Q: How does a binder grip a helical surface that mixes oily side chains with acidic ones? Here a nanobody faces an anti-sigma-factor antagonist from Thermincola potens.

The target: MCMLQINRAETGETVQISLSGDLDISSVNIFRRCTDDLCSDAREIHFDLSGLEFIDSTGVGALAEMVDLLEGKGYKVKFTNITDDIYEILEIIGLPQWLGEEKFYRQNE

The starting nanobody: QVKLQESGGGLVQPGESLTLSCAVSVRDASIYGLGWYRQAPGKQREMVASITSGGRINYLDSVKGRFTVSRDNTKNTVKLQMNSLKPEDTAIYYCNALIIRDGDLQQYWGQGTQVTVSS

Here is the predicted structure of the unmutated complex.
């Protein structure tokens, strides 16, 4: 799967956003809109990256900007189920260290 | 087109202080974050402290409470105040910048400045 697909599910105060496919220059605008029109009760945004197959430097920049945007609005942000391949790319830039390691959760198993 | 210029390293005794400074010159881009990494001989480079344009600050656990990172946005300068220095802090310290140019995240490094804490 190379096209980015996003599924959003809102349960109480948590919004789960699942990414599948590639997050790169061709798809970042789809990602940037994934938090449009959040309900007023939302307090946490959890990005499930288990389906993310590829990310480039534009995609990494978009992740960083999204965290800044959401935290600036008072949301708690987490990235979950990060595969080893994706995490390696994030670590080359040092993104977990820049944004806070407590936001980044690798795949269990 | 991106230049990082470090200063402030040197040789000190345990318990003394140093301030590192880094001036960042950039054109047609924005600075996402500024920070400091260090590398001791035979070891991996590690992030020591960072500050983002949004004000997020992170420290390596072993320097928390002793080091303070600060940024002057008007001068694009990042400083690292290093107090209570220990021999284990001996390393080359590198200024690091994350730059956003045309939506693309890019990483730049200074040449490094030596900090030596005598044992």
């Amino acid at each position: 799967m190379c096209m980015l697909q996003i599924n959003r599910a809102e349960t109480g105060e948590t919004v789960q956003i699942s990414l599948s496919g590639d997050l790169d220059i061709s798809s970042v605008n789809i990602f940037r809109r994934c938090t449009d029109d959040l309900c007023s009760d939302a307090r946490e945004i959890h990005f499930d990256l288990s389906g993310l197959e590829f990310i480039d430097s534009t995609g990494v920049g978009a992740l960083a900007e999204m965290v800044d945007l959401l935290e600036g609005k008072g949301y708690k942000v987490k990235f979950t189920n990060i595969t080893d391949d994706i995490y390696e790319i994030l670590e080359i830039i040092g993104l977990p260290q820049w944004l806070g390691e407590e936001k980044f959760y690798r795949q269990n198993e | 087109q991106v230049k990082l210029q470090e200063s402030g390293g040197g040789l000190v005794q345990p318990g003394e202080s140093l301030t590192l400074s880094c001036a960042v010159s950039v054109r047609d881009a924005s600075i996402y974050g500024l920070g400091w990494y260090r590398q001791a001989p035979g070891k991996q480079r590690e992030m020591v402290a960072s500050i983002t344009s949004g004000g997020r600050i992170n420290y390596l656990d072993s320097v928390k409470g002793r080091f303070t990172v600060s940024r002057d946005n008007t001068k694009n300068t990042v400083k690292l105040q290093m107090n209570s220095l220990k021999p284990e802090d001996t390393a080359i310290y590198y200024c690091n910048a994350l730059i956003i140019r045309d939506g693309d995240l890019q990483q730049y490094w200074g040449q490094g400045t030596q900090v030596t804490v005598s044992s």

A: It has to cover the oily groups while offering polar partners to any charges it buries. All structures and effects on binding here are computational calls, not measurements. Numbering runs sequentially along each chain, not by an antibody scheme. Swaps are always in the binder, and each variant is compared with the template, the best design so far.

Q: Gly35 in CDR1 grazes target Trp98. Would G35R be a step backward?

A: Yes, predicted binding worsens sharply, and no reliable pose emerges. There is probably no room for a long, charged side chain.

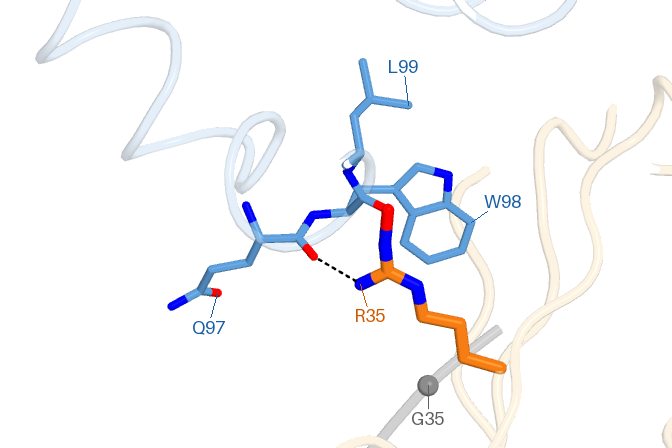
G35R near target Gln97, Trp98 and Leu99, with the old side chain gray, the new one orange and target residues blue. These views use one predicted model apiece and draw its polar contacts as dashes; the discussion ignores those that don't recur across predictions.

Q: Gln107 in CDR3 hydrogen-bonds to the backbone of target Ile93. What affinity change is expected for Q107F?

A: A large predicted decrease, with no dependable pose. A rigid ring may fit poorly against that backbone.

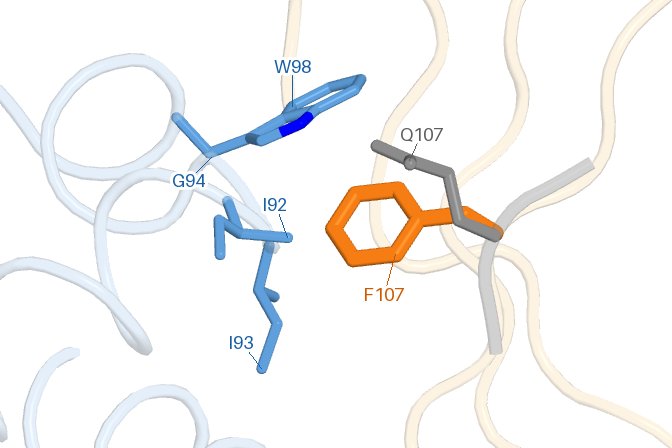
Q107F near target Ile92, Ile93, Gly94 and Trp98.

Q: How does G103Q with Q107M compare? In CDR3, Gly103 brushes target Thr58, and Gln107 has that backbone bond.

A: It probably underperforms the template. Gln103 hydrogen-bonds to target Arg32 and Met107 rests on target Ile93. These may not repay the lost bond or glycine's flexibility.

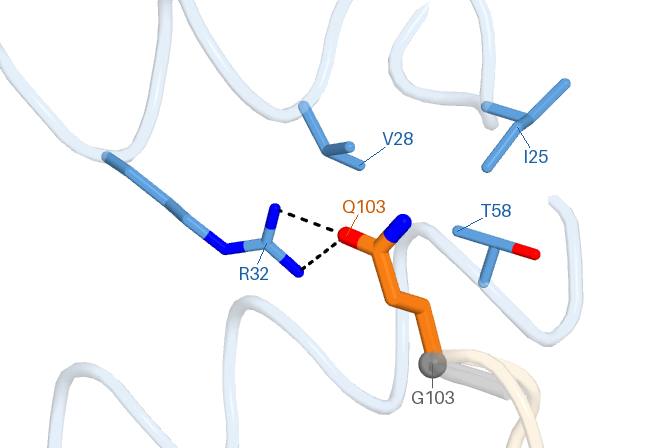
G103Q near target Ile25, Val28, Arg32 and Thr58.

Q: Asn58 in CDR2 bonds to the target backbone at Gln97 and Trp98, while Leu98 in CDR3 lies against target Ile93 and Trp98. Is the binder worse after N58E and L98S?

A: Yes, it is predicted to bind far worse, and its placement is uncertain. Glutamate cannot donate a hydrogen bond and serine removes oily surface, so either could be responsible.

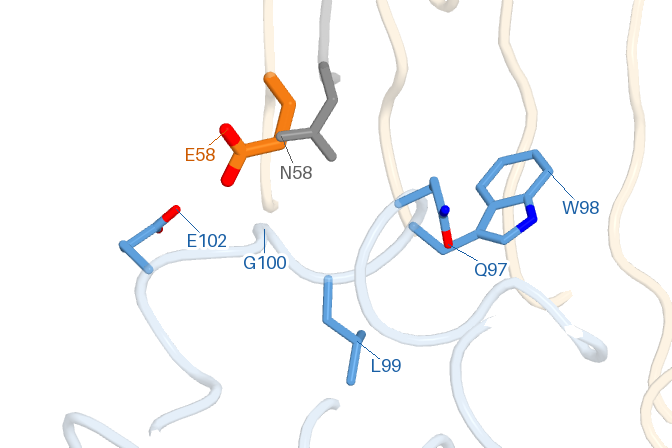
N58E near target Gln97, Trp98, Leu99 and Glu102.

Q: Tyr32 in CDR1 contacts target Ala64, Asp68 and Leu99, hydrogen-bonding to Asp68. Would Y32L be a setback?

A: Yes, modelled binding worsens. Leu32 sits against target Glu65 instead. Binder Ser53 and Gly54 pick up bonds to target Asp68, and binder Arg56 pairs with target Glu102, but these apparently cannot replace the ring.

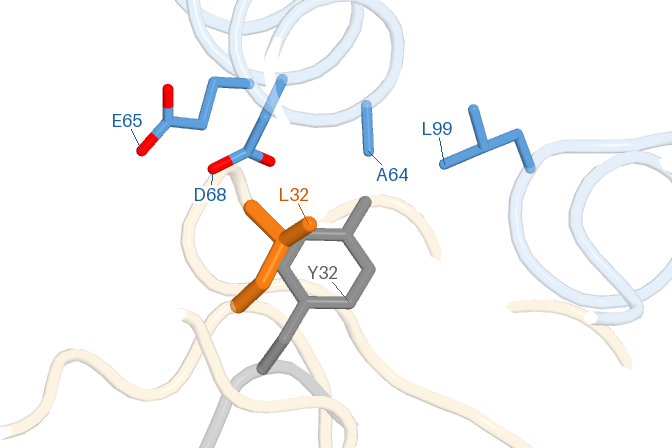
Y32L near target Ala64, Glu65, Asp68 and Leu99.

Q: What is expected from Y32N, R56V, N96D and L105F together? Besides Tyr32's contacts, Arg56 in CDR2 salt-bridges target Asp68 and Glu71. In CDR3, Asn96 skims target Trp98, and Leu105 touches target Val60 and Gly61 and bonds backbone to backbone with Ser57.

A: A steep drop in predicted affinity, without a trustworthy pose. Losing the ring and the salt bridges is a plausible cause, though no swap is isolated.

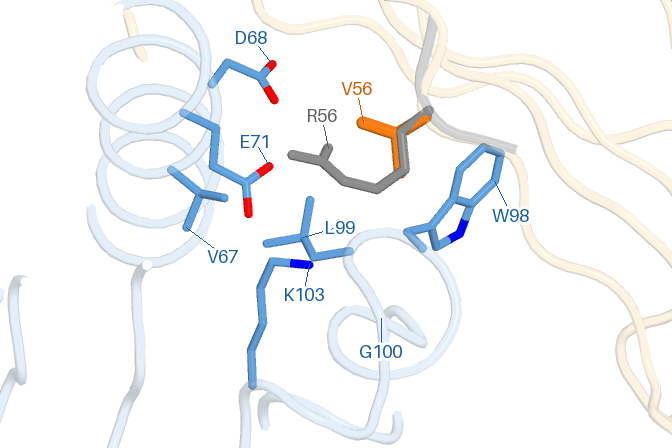
R56V, laid onto the earlier pose, near target Asp68, Glu71, Leu99 and Lys103.

Q: Leu34 in CDR1 scarcely meets target Trp98, and Ser50 in CDR2 lies against it. How does L34S with S50V compare?

A: It probably outperforms the template, and takes its place. Ser34 remains marginal, while Val50 contacts target Trp98, which gains binder Thr52 as a neighbor and loses Met47. Valine plausibly suits the indole ring better, though the swaps come together.

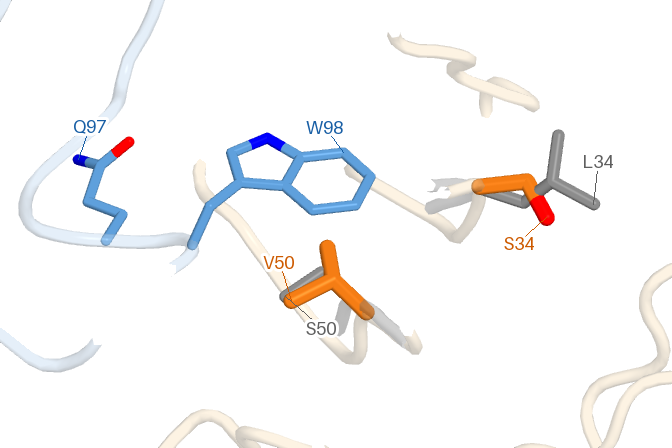
S50V and L34S near target Gln97 and Trp98.

Q: Is the binder worse after S34L, G54A, N58Q and D104E? Ser34 grazes target Trp98, and Asn58 bonds to its backbone. Gly54 in CDR2 has no steady partner, and Asp104 in CDR3 bonds to target Ser57 and Thr58.

A: No, it is predicted to bind better and becomes the template. Ala54 meets target Asp68, Gln58 lies on target Trp98, and Glu104 keeps the Ser57 bond. The added packing may help. Leu34 is restored, so serine there is dispensable.

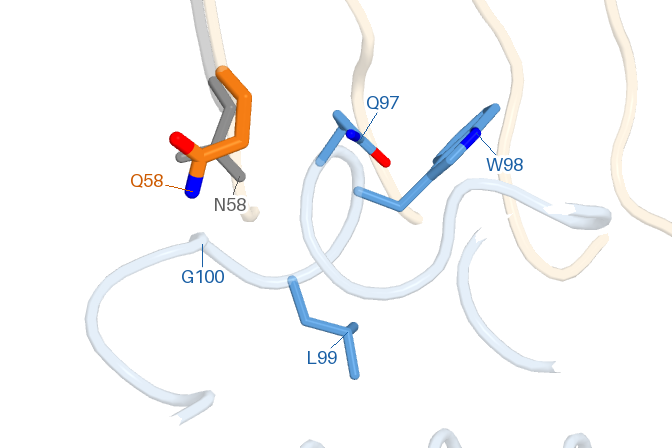
N58Q near target Gln97, Trp98, Leu99 and Gly100.

Q: Would S30R, V50S, A54N and E104D be a step backward? Ser30 in CDR1 has no regular partner, while the others touch target Trp98, Asp68 and Ser57, respectively.

A: Yes, predicted binding worsens greatly. Arg30 pairs with target Glu65, Asn54 bonds to target Asp68, and Asp104 to target Ser57 and Thr58. However, binder Tyr37 loses a hydrogen bond to target Trp98, and binder Leu98 leaves target Ile93. The polar gains may not offset a disturbed hydrophobic center.

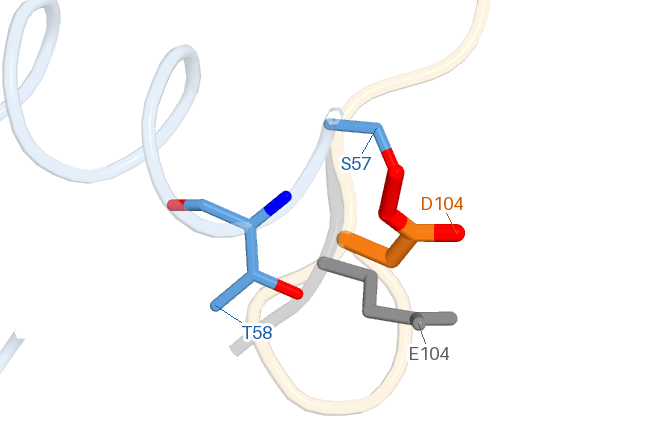
E104D near target Ser57 and Thr58.

Q: Gly33 in CDR1 and Asn96 both lightly touch target Trp98. What change is expected for G33R with N96D?

A: A large decrease in computed affinity, with no convincing pose. Charges may be unwelcome so near the indole.

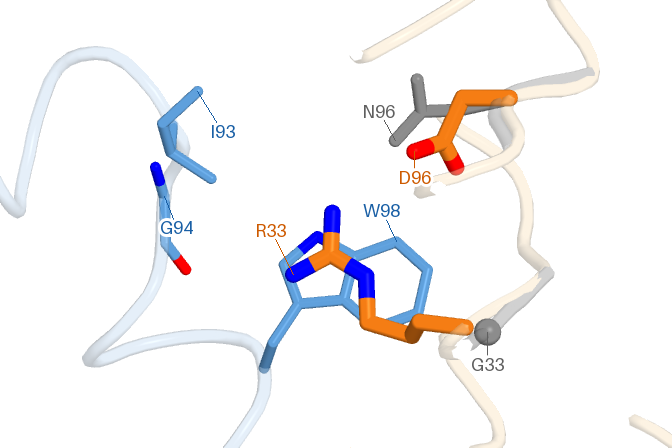
G33R and N96D, laid onto the earlier pose, near target Ile93, Gly94 and Trp98.

Q: How does G33P with N96S, at those same lightly touching positions, compare?

A: It probably falls far short of the template, and its pose is also unsettled. Neither swap adds charge, so both results may instead reflect a need for the original size or backbone shape at one or both positions.

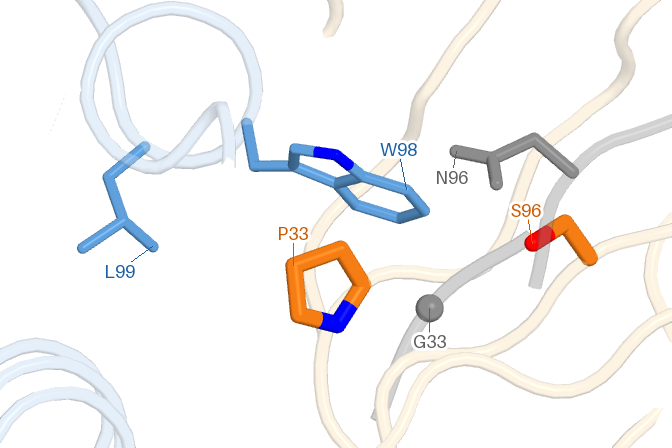
G33P and N96S near target Trp98 and Leu99.

Q: Is the binder worse after Y32F and Q107L? Tyr32 still bonds to target Asp68, and Gln107 to the target's Ile93 backbone.

A: Yes, it is predicted to bind worse. Phe32 keeps the ring's packing and Leu107 touches target Ile93, but both hydrogen bonds vanish, and either loss could matter.

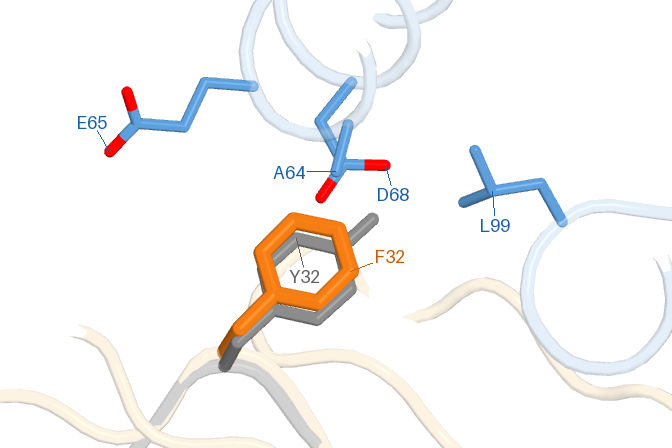
Y32F near target Ala64, Glu65, Asp68 and Leu99.

Q: Would R56I, L98A, E104L and L105S set it back? Arg56 pairs with target Asp68 and Glu71, Leu98 covers target Ile93 and Trp98, and Glu104 and Leu105 bond to target Ser57.

A: Yes, modelled binding is much worse, and no pose is credible. Charge pairing and oily bulk disappear together, so the cause cannot be singled out.

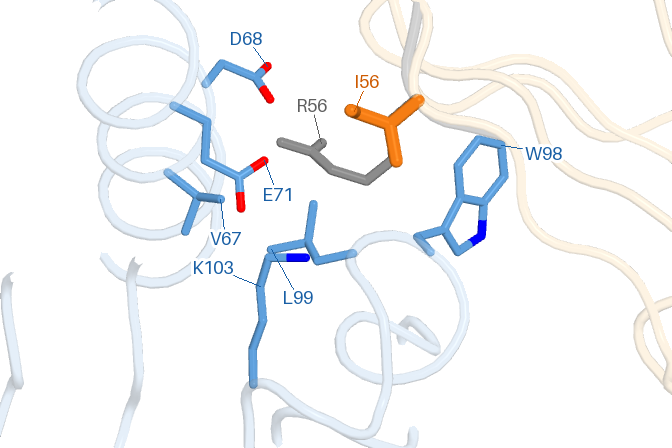
R56I, laid onto the earlier pose, near target Asp68, Glu71, Leu99 and Lys103.

Q: What is expected for Y32S alone, replacing the ring that spans target Ala64, Asp68 and Leu99?

A: A large predicted decrease, with no secure placement. Serine keeps a hydroxyl but is probably too short to bridge those residues.

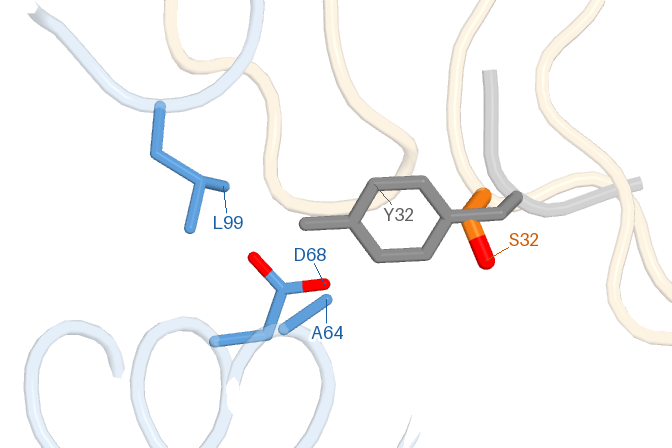
Y32S near target Ala64, Asp68 and Leu99.

Q: Leu34 only brushes target Trp98. How does L34M compare?

A: It probably matches the template, which stays. Met34 makes equally little contact, suggesting a tolerant position.

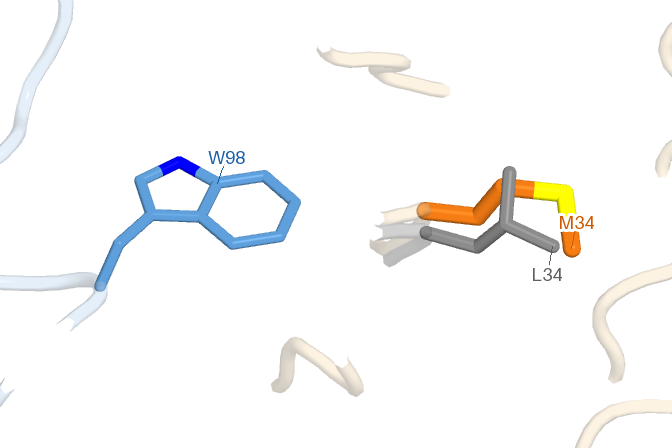
L34M near target Trp98.

Q: Is the binder worse after Y32W, given Tyr32's packing on target Ala64 and Leu99 and its bond to Asp68?

A: No, it is predicted to bind better and becomes the template. Trp32 keeps those interactions and also reaches target Trp98, probably because indole combines a broader face with a hydrogen-bond donor. Binder Gln107 loses its backbone bond, so that bond seems not to be essential.

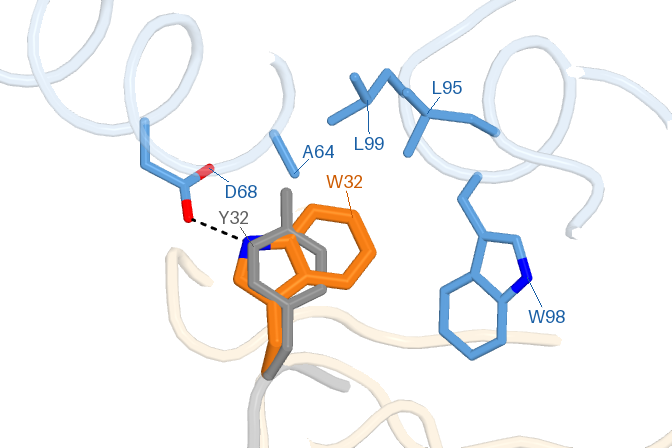
Y32W near target Ala64, Asp68, Leu95, Trp98 and Leu99.

Q: Ala54 rests on target Asp68, and Gly103 grazes target Ser57 and Thr58. Would A54R with G103Y be a step backward?

A: Yes, predicted binding worsens. Arg54 touches target Asp68 without forming a salt bridge, and Tyr103 leans on target Arg32. These contacts do not explain the decline.

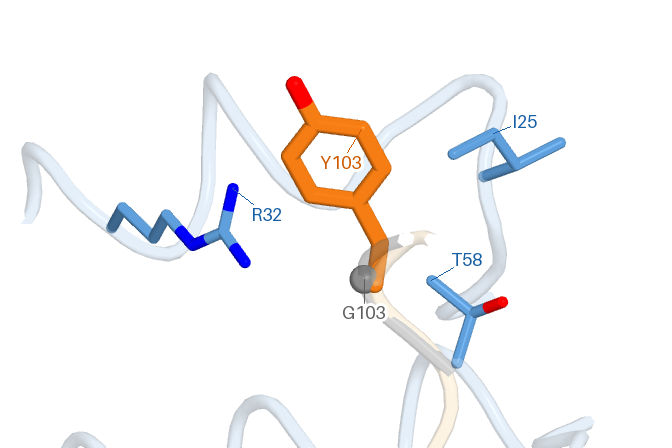
G103Y near target Ile25, Arg32 and Thr58.

Q: Which design is best overall?

A: The one carrying Y32W, S50V, G54A, N58Q and D104E. It has a confidently modelled interface and is predicted to bind far better than the start.

Its sequence: QVKLQESGGGLVQPGESLTLSCAVSVRDASIWGLGWYRQAPGKQREMVAVITSAGRIQYLDSVKGRFTVSRDNTKNTVKLQMNSLKPEDTAIYYCNALIIRDGELQQYWGQGTQVTVSS

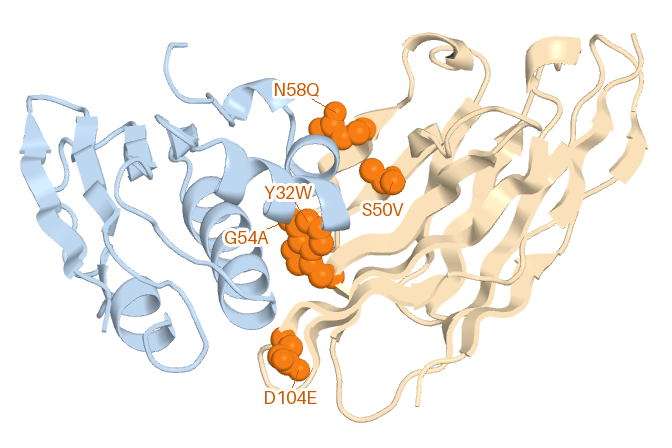
The final complex, with the target pale blue, the binder pale orange and the changed side chains as orange spheres.

Q: What does this target want from a binder?

A: The predictions favor surrounding target Trp98 with uncharged side chains: Trp32, Met47, Val50, Gln58 and Leu98 for packing, and Tyr37 for a hydrogen bond. The clearest preference is at binder position 32, for a large aromatic that can also donate a bond to target Asp68.

Around that center, the favored design sets Arg56 against target Glu71, a small Ala54 against target Asp68 and Ile100 against target Glu65, while Glu104 and the Leu105 backbone hold target Ser57. Support for these individually is weaker, since none is swapped alone.

The predictions argue against shrinking binder residue 32, or placing arginine at 35 or phenylalanine at 107. More tentatively, they favor keeping binder Gly33, Asn96 and Gly103, and not trading central packing for extra polar contacts at the rim.